The target was an SMI1/KNR4 family protein from Streptomyces.

Target sequence: MTVADERLDAEWLRGWCEQVGAALAKLMESFQARFGFEPGSNVVVQASEASHQATVVLVELTPIPSDLTTMYWVIDEVCLPNVENGYFVHPASLVADHFREYGAIQIDGEEPALVFASDGGGHLFALAGSGRVWRSTTASWFDQFDLAAASLQEFFEGLSRQISGQL

Starting minibinder sequence: MKISYFKPPYKDENGIFVAYVNVETDSGLFVFLYLEKSSKGKVKATITVYSRSKKVDKEELKKALEKALELMKEALEKQ

Co-folded model of the target and the binder:
């Protein structure tokens, strides 16, 4: 029974990509006039056959949260250097490389988690088997992680709010 | 080489002085430099590097780091 289980919906995420893509285009158009500098590469890269193959490699390497599989079927990567201190949703190939080096993140009272995102302040974001998103307190993979979002959808909604707030 | 974002130093709600800068290179290398100083004078600096590319060119990284530090110095001098 999964009454409280909010699975990531691929169609919702495709809508997110479209809305955010439009918002980023607006941000990019006015950026230099508003801030006096050229913007960085603010982009949502939608999945391709190549990125799907990287996802298959990741799934074969280790069990991953089902929401991460859903995410990578829609998104290759997200790069947001000009949103707050920067946010990056990593491509599946990078997640695989990190898992090969560090393994899954161990969090007390939680299913093992995979790092899938980071920010410009050095924080890591990990998605647990429970569907919860955790954020590292330091740049270290071995320090404490604090709860950042109850679900991957909530994590993406947070990014949307931050992007909209910069318009 | 782009200066992706540069925010004037400020104090946050806890009285912590904050300054940050980021630099992006043509290969998709990002260098973030974040500085905070507590109300008691304790200083913490964080340098974060993220690369969209698997290989990071060492000379490109050196130049990006030097640029980030140059920008942070300019920001602090305007205090």
């Amino acid at each position: 029974m999964t009454v409280a289980d909010e699975r990531l919906d691929a169609e919702w995420l495709r809508g997110w990509c479209e809305q955010v893509g439009a918002a980023l285009a607006k941000l990019m158009e006015s950026f230099q006039a508003r801030f006096g500098f050229e913007p960085g590469s603010n982009v949502v890269v939608q999945a391709s056959e190549a990125s799907h193959q990287a996802t298959v490699v990741l799934v074969e390497l280790t069990p991953i949260p089902s929401d991460l599989t859903t995410m990578y079927w829609v998104i290759d990567e997200v790069c947001l250097p000009n949103v707050e201190n920067g946010y990056f949703v990593h491509p599946a190939s990078l997640v695989a490389d990190h898992f090969r080096e560090y393994g899954a993140i161990q969090i007390d009272g939680e299913e093992p988690a995979l790092v899938f995102a980071s920010d410009g302040g050095g924080h890591l974001f990990a998605l647990a088997g429970s569907g919860r998103v955790w954020r590292s307190t330091t740049a270290s993979w071995f320090d404490q992680f604090d709860l950042a979002a109850a679900s991957l959808q909530e994590f993406f909604e947070g990014l949307s709010r931050q992007i909209s707030g910069q318009l | 080489m782009k200066i992706s974002y540069f925010k004037p130093p400020y104090k946050d709600e806890n009285g912590i002085f904050v300054a940050y800068v980021n630099v992006e290179t043509d290969s998709g290398l990002f260098v973030f430099l974040y500085l905070e100083k507590s109300s008691k004078g304790k200083v913490k600096a964080t340098i974060t590097v993220y690369s969209r590319s698997k290989k990071v060119d060492k000379e490109e990284l050196k130049k990006a780091l030097e640029k980030a530090l140059e920008l942070m110095k300019e920001a602090l001098e305007k205090q």

All structures were modelled, and every effect described here rests on a computed score for the interface, not on a measurement.

The I3S mutant was predicted to be beneficial and became the current lead. Binder Ile3, in the first strand, had rested against target Phe37, whereas serine only grazed the neighbouring Glu38–Gly40 loop. Elsewhere, binder Lys7 gained a hydrogen bond to target Asn85, and binder Tyr34 met the same residue. A small polar side chain may have let the strand settle more comfortably.

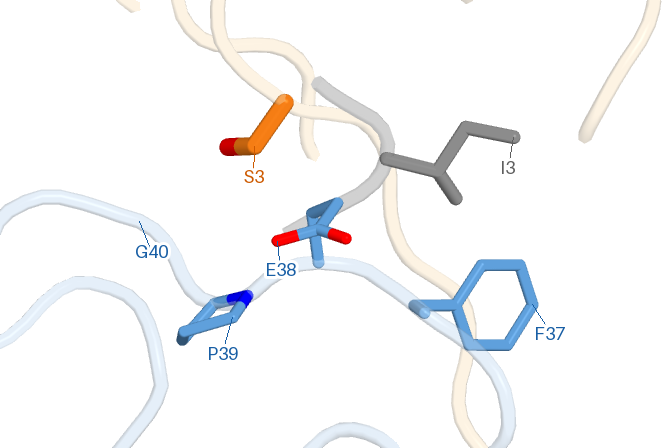
I3S beside target Phe37 and Glu38–Gly40, with the old side chain in gray, the new one in orange and target residues in blue. Only one of the repeated predictions is pictured each time, with dashes for its possible hydrogen bonds; some don't hold up in repeat predictions, and the text doesn't count them.

Y20L+F32R+T46S+Y50F ranked far lower than the current lead. Binder Tyr20 had hydrogen-bonded to the target's Asn85 backbone, Phe32 had lain against target Phe88 and Gly120, and Tyr50 against target Phe88, His90 and Leu94. Thr46 had been marginal. The mutant could not be placed reliably on the target. Putting a charge on a largely nonpolar patch was a plausible cause, but no change was isolated.

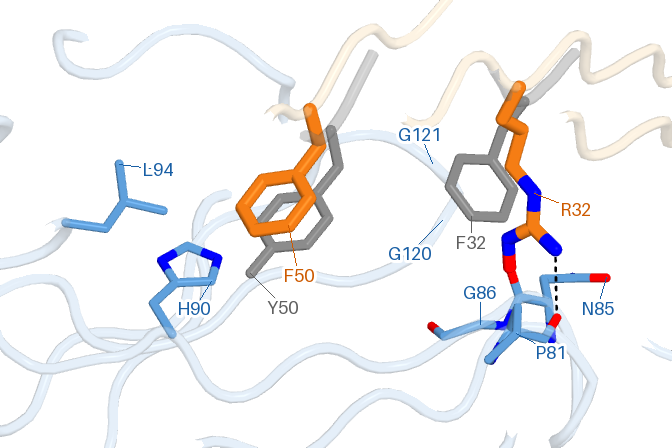
F32R and Y50F near target Asn85, His90, Leu94 and Gly120.

R52Q was predicted to be strongly deleterious. From a binder loop, Arg52 had formed a salt bridge with target Glu77 and touched target Cys79. The shorter, neutral glutamine hardly reached either. Contacts also shifted elsewhere, with binder Lys7 losing its bond to target Asn85. Firm engagement of Glu77 appeared to help anchor the binder.

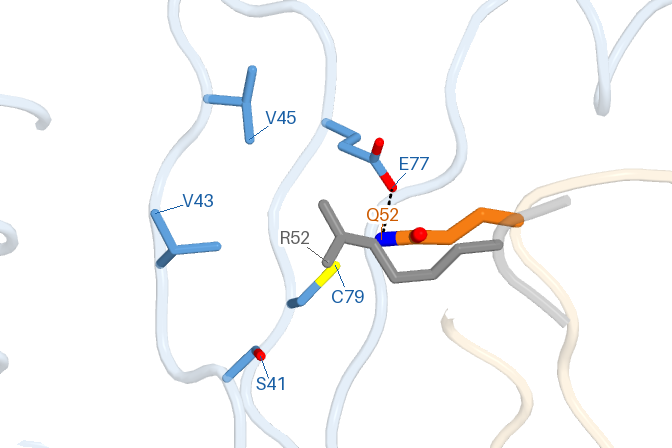
R52Q with target Glu77 and Cys79.

At the same position, R52H was predicted to be neutral, and the lead kept arginine. Histidine replaced the salt bridge with a hydrogen bond to target Glu77 and lay against target Pro91, although binder Thr48 lost its backbone bonds to target Gly120 and Gly122. Taken with the glutamine result, this suggested that close polar contact with Glu77 mattered more than a full positive charge.

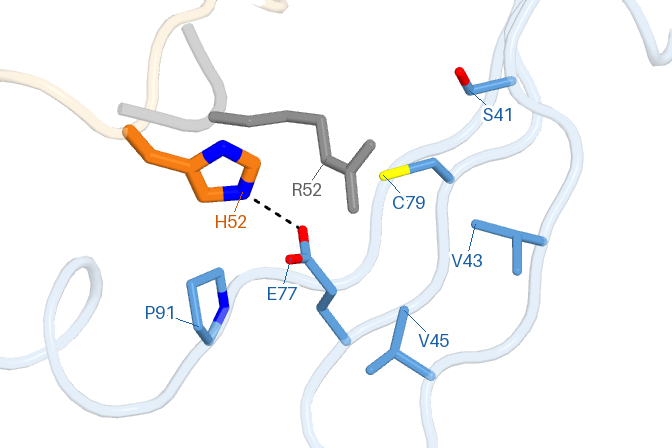
R52H with target Glu77, Cys79 and Pro91.

E24D gave a much poorer predicted binder. Glu24, in the binder's third strand, had hydrogen-bonded to both the backbone and the side chain of target Ser41. Aspartate kept the backbone bond and the contact with target Gly40, but lost the side-chain bond. Since the charge was unchanged, the reach of glutamate's extra methylene was probably what counted.

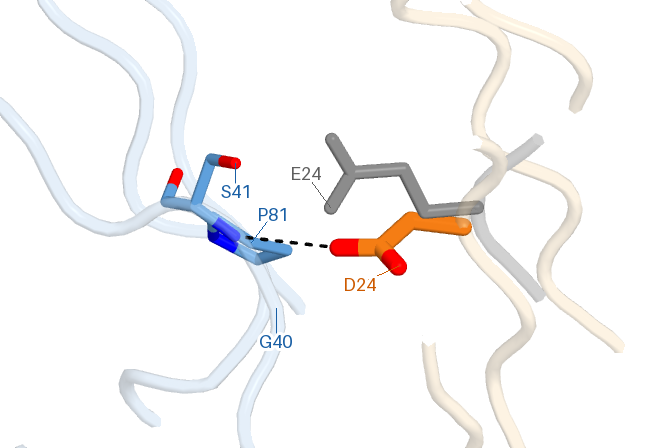
E24D next to target Gly40 and Ser41.

K2T+E24R+F32Y+K54M was far inferior by the score. Binder Lys2 and Glu24 had both met target Ser41, Phe32 had contacted target Phe88 and Gly120, and Lys54 had paired with target Asp97. No dependable model of the complex emerged. Replacing the Glu24 hydrogen-bond acceptor with a donor may have contributed, though the other changes could not be excluded.

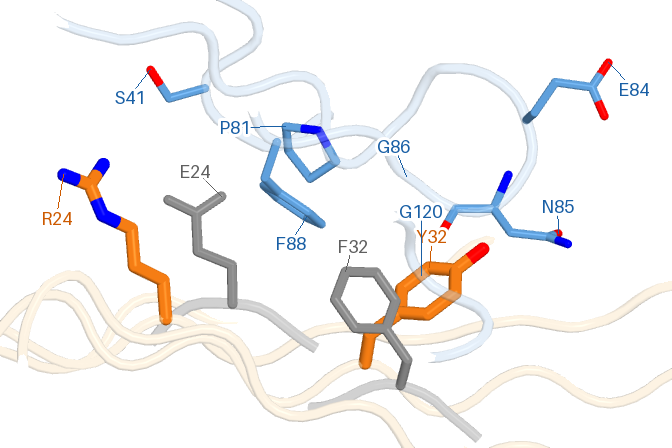
F32Y and E24R near target Ser41, Phe88 and Gly120.

S4T+F30L+Y50K+R52H also ranked much lower, and its binding mode was uncertain. Binder Ser4 had been peripheral, and R52H had been tolerated alone. Suspicion therefore fell on the removal of binder Phe30 and Tyr50, two rings that had bordered target Phe88. Lysine in particular seemed a poor match for the nonpolar surface of target Phe88 and Leu94.

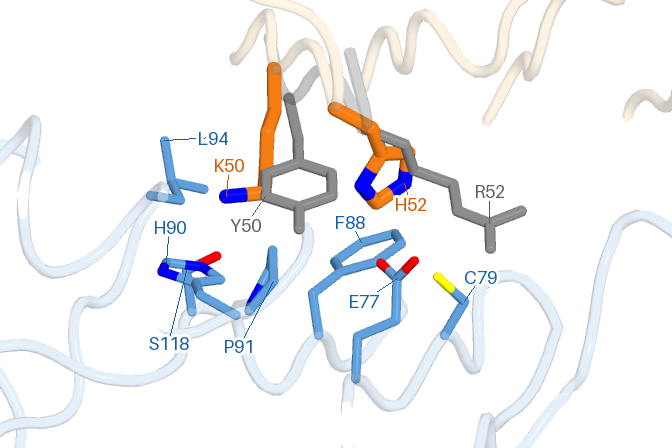
Y50K and R52H, overlaid on the earlier design's pose, near target Glu77, Phe88, His90 and Leu94.

F30H+Y34K+S53T+K54N was superior by the score and became the current lead. In the binder's fourth strand, His30 preserved the contacts of phenylalanine with target Pro81 and Phe88, while Lys34 gave up the tyrosine's contact with target Asn85. Binder Thr53 brushed target Leu94, and Asn54 stayed against target Asp97 without the salt bridge. Binder Phe32 additionally reached target Pro81 and Gly86, and Tyr20 bonded to the target's Gly120 backbone. Closer seating of the sheet may have explained the gain, which could not be assigned to one change.

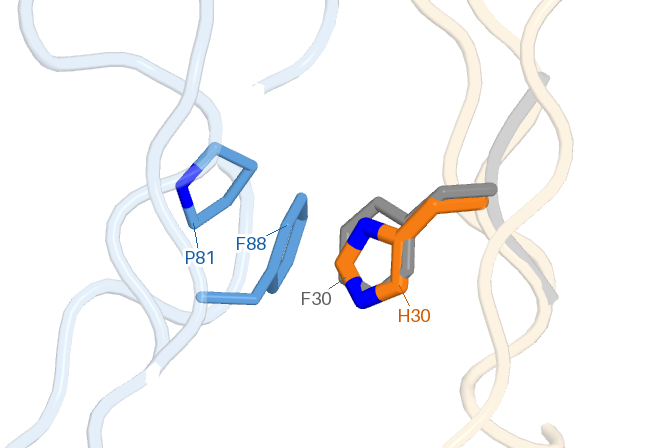
F30H beside target Pro81 and Phe88.

S3K+Y20H+T46M+T48I was predicted to be deleterious. Binder Ser3 had by then been hydrogen-bonded to the backbone of target Glu38 and Gly40, and lysine lost both bonds. Isoleucine, lacking a hydroxyl, similarly lost the bonds from binder Thr48 to target Gly120 and Gly122. Binder His20 still engaged target Asn85 and Gly120 but no longer Gly121, and Met46 remained marginal. The combined loss of bonds to exposed backbone was a likely explanation.

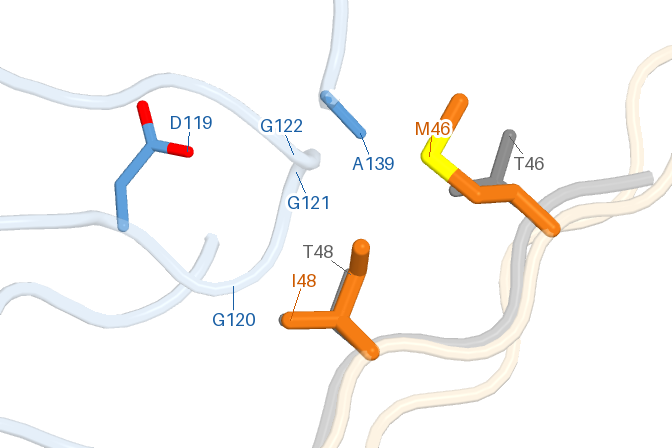
T48I and T46M along target Asp119–Gly122.

The Y10K mutant ranked lower. Binder Tyr10, in the second strand, had only skimmed target Asn85, and lysine made no lasting contact. Binder Ser3 also lost its bond to the target's Glu38 backbone. These small differences did not clearly explain the decline.

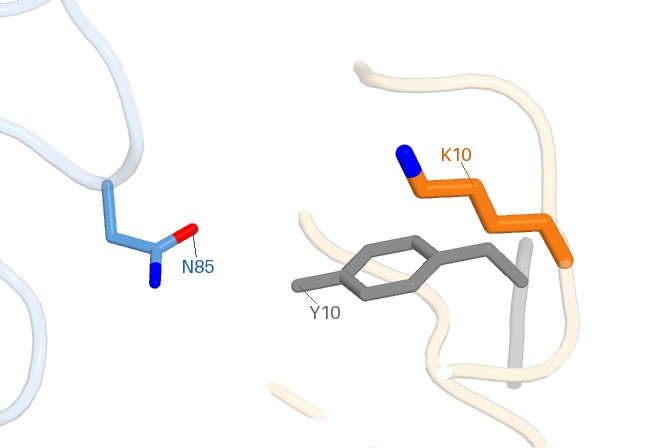
Y10K near target Asn85.

L69I left the ranking essentially unchanged and was not kept. Neither side chain at this position in the binder's helix made steady contact with the target, consistent with a conservative change away from the interface.

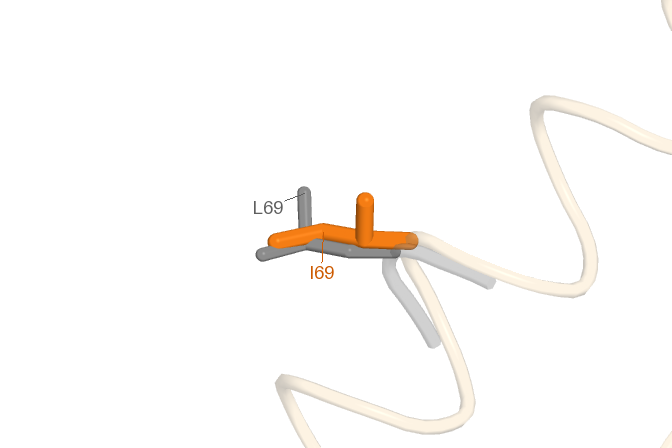
L69I, with no target residue close enough to be drawn.

Y20S+E24K+Y50F+N54K was a far poorer predicted binder, with no trustworthy placement on the target. The changes removed binder Tyr20 from target Asn85 and Gly120, reversed the charge facing target Ser41, took the hydroxyl from binder Tyr50 and restored the lysine that had once paired with target Asp97. The loss of Glu24 was again a reasonable suspect, although its share was unknown.

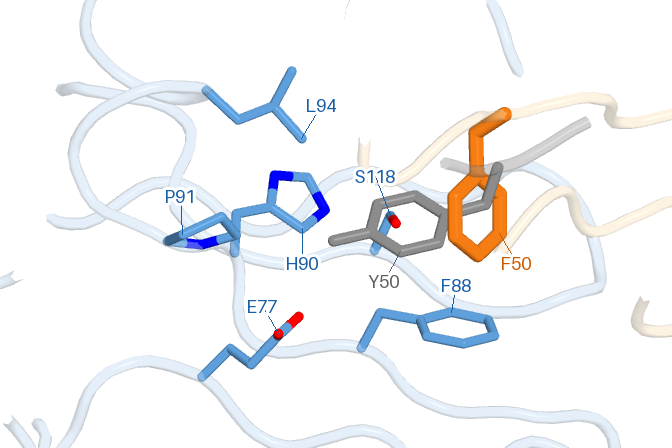
Y50F, overlaid on the earlier design's pose, near target Phe88, His90 and Leu94.

S3I+Y5R+H30F+N54K was predicted to be markedly deleterious. Binder Tyr5 had nestled among target Phe31, Phe35 and Phe37, whereas arginine made only glancing contact with Phe37 and Asn82. Binder Ile3 forfeited the serine's backbone bonds. Binder Phe30 added a contact with target Cys79 and Lys54 regained its salt bridge to target Asp97, but these evidently did not compensate. A weakened hold by the first strand may have been responsible.

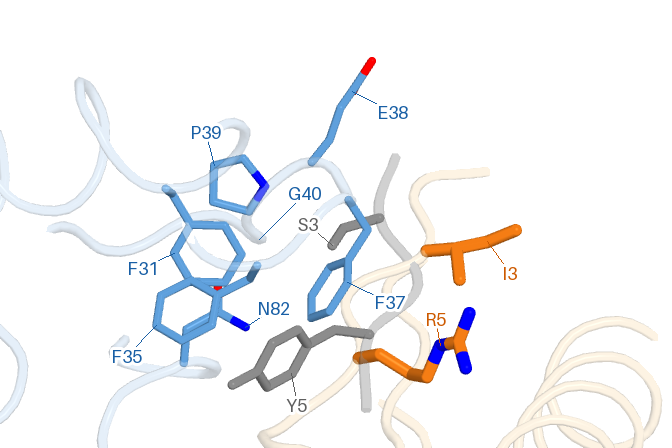
Y5R and S3I near target Phe31, Phe35 and Phe37–Gly40.

S27G was neutral by the score, so serine stayed. This binder loop position had no persistent contact with the target before or after the change.

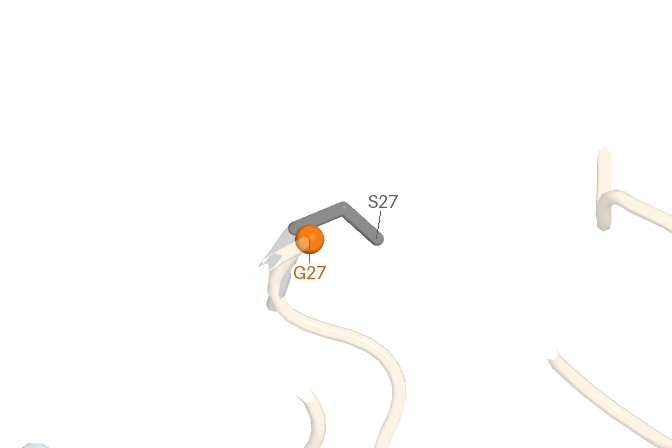
S27G, with no target residue near enough to be shown.

K7I+N22S+F32L+R52K ranked far below the current lead, and the model could not settle on a bound arrangement. Binder Lys7 had hydrogen-bonded to target Asn85, Phe32 had spanned target Pro81, Gly86, Phe88 and Gly120, and Arg52 had formed salt bridges with target Asp76 and Glu77. Binder Asn22 had made little contact. Leucine offered less flat surface and lysine fewer hydrogen-bond donors, so several interactions may have weakened together.

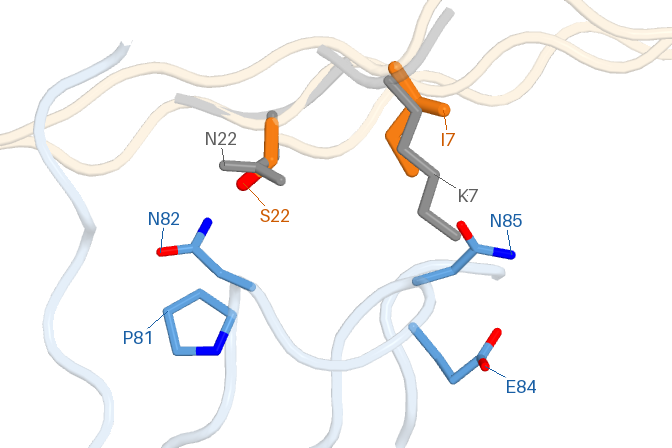
K7I and N22S, overlaid on the earlier design's pose, near target Pro81, Asn82, Glu84 and Asn85.

Y5E+F6V+Y20I+N22H was a better predicted binder and became the current lead. Binder Glu5 left target Phe31 and Phe35 but kept Phe37 and gained a hydrogen bond to target Asn82, while Val6 withdrew from Phe37. Binder Ile20 still touched target Asn85 without the tyrosine's hydrogen bonds, and His22 lay against target Pro81. Binder Lys7 now bonded to the target backbone at Pro81, and Thr48 lost contact with target Gly120. A better fit along the Pro81–Asn85 loop may have outweighed the losses. Neither Tyr5 nor Tyr20 was indispensable in this combination.

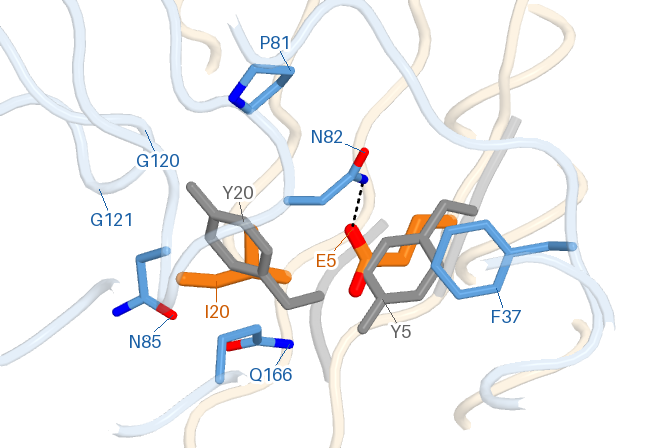
Y5E and Y20I near target Phe37, Asn82, Asn85 and Gly120.

This mutant was the best design overall and ranked far higher than the start. It carried I3S+Y5E+F6V+Y20I+N22H+F30H+Y34K+S53T+K54N.

Final sequence: MKSSEVKPPYKDENGIFVAIVHVETDSGLHVFLKLEKSSKGKVKATITVYSRTNKVDKEELKKALEKALELMKEALEKQ

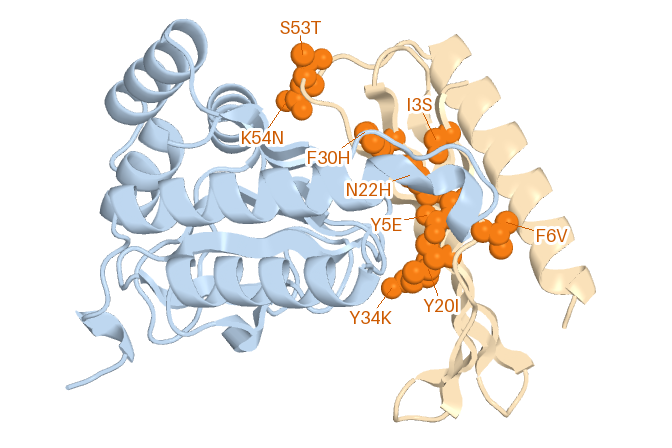
The whole final complex, with the target in pale blue, the binder in pale orange and side chains that differ from the start as orange spheres.

The predictions favored a binder sheet with rings at positions 30, 32 and 50 around target Phe88, extending to target Pro81, His90 and Leu94. At the target's Glu38–Ser41 loop, they favored a small hydroxyl at binder position 3 and the full reach of glutamate at 24. Target Glu77 was best served by arginine or histidine at binder position 52. With less certainty, they favored polar partners for the target's Pro81–Asn85 loop at binder positions 5, 7 and 10, and threonine at 48 for the backbone near target Gly122. A salt bridge to target Asp97 appeared dispensable. The clearest changes to avoid were aspartate at 24, glutamine at 52 and lysine at 10. Replacing Phe32 or Tyr50 was also disfavored, although this was only tested alongside other changes.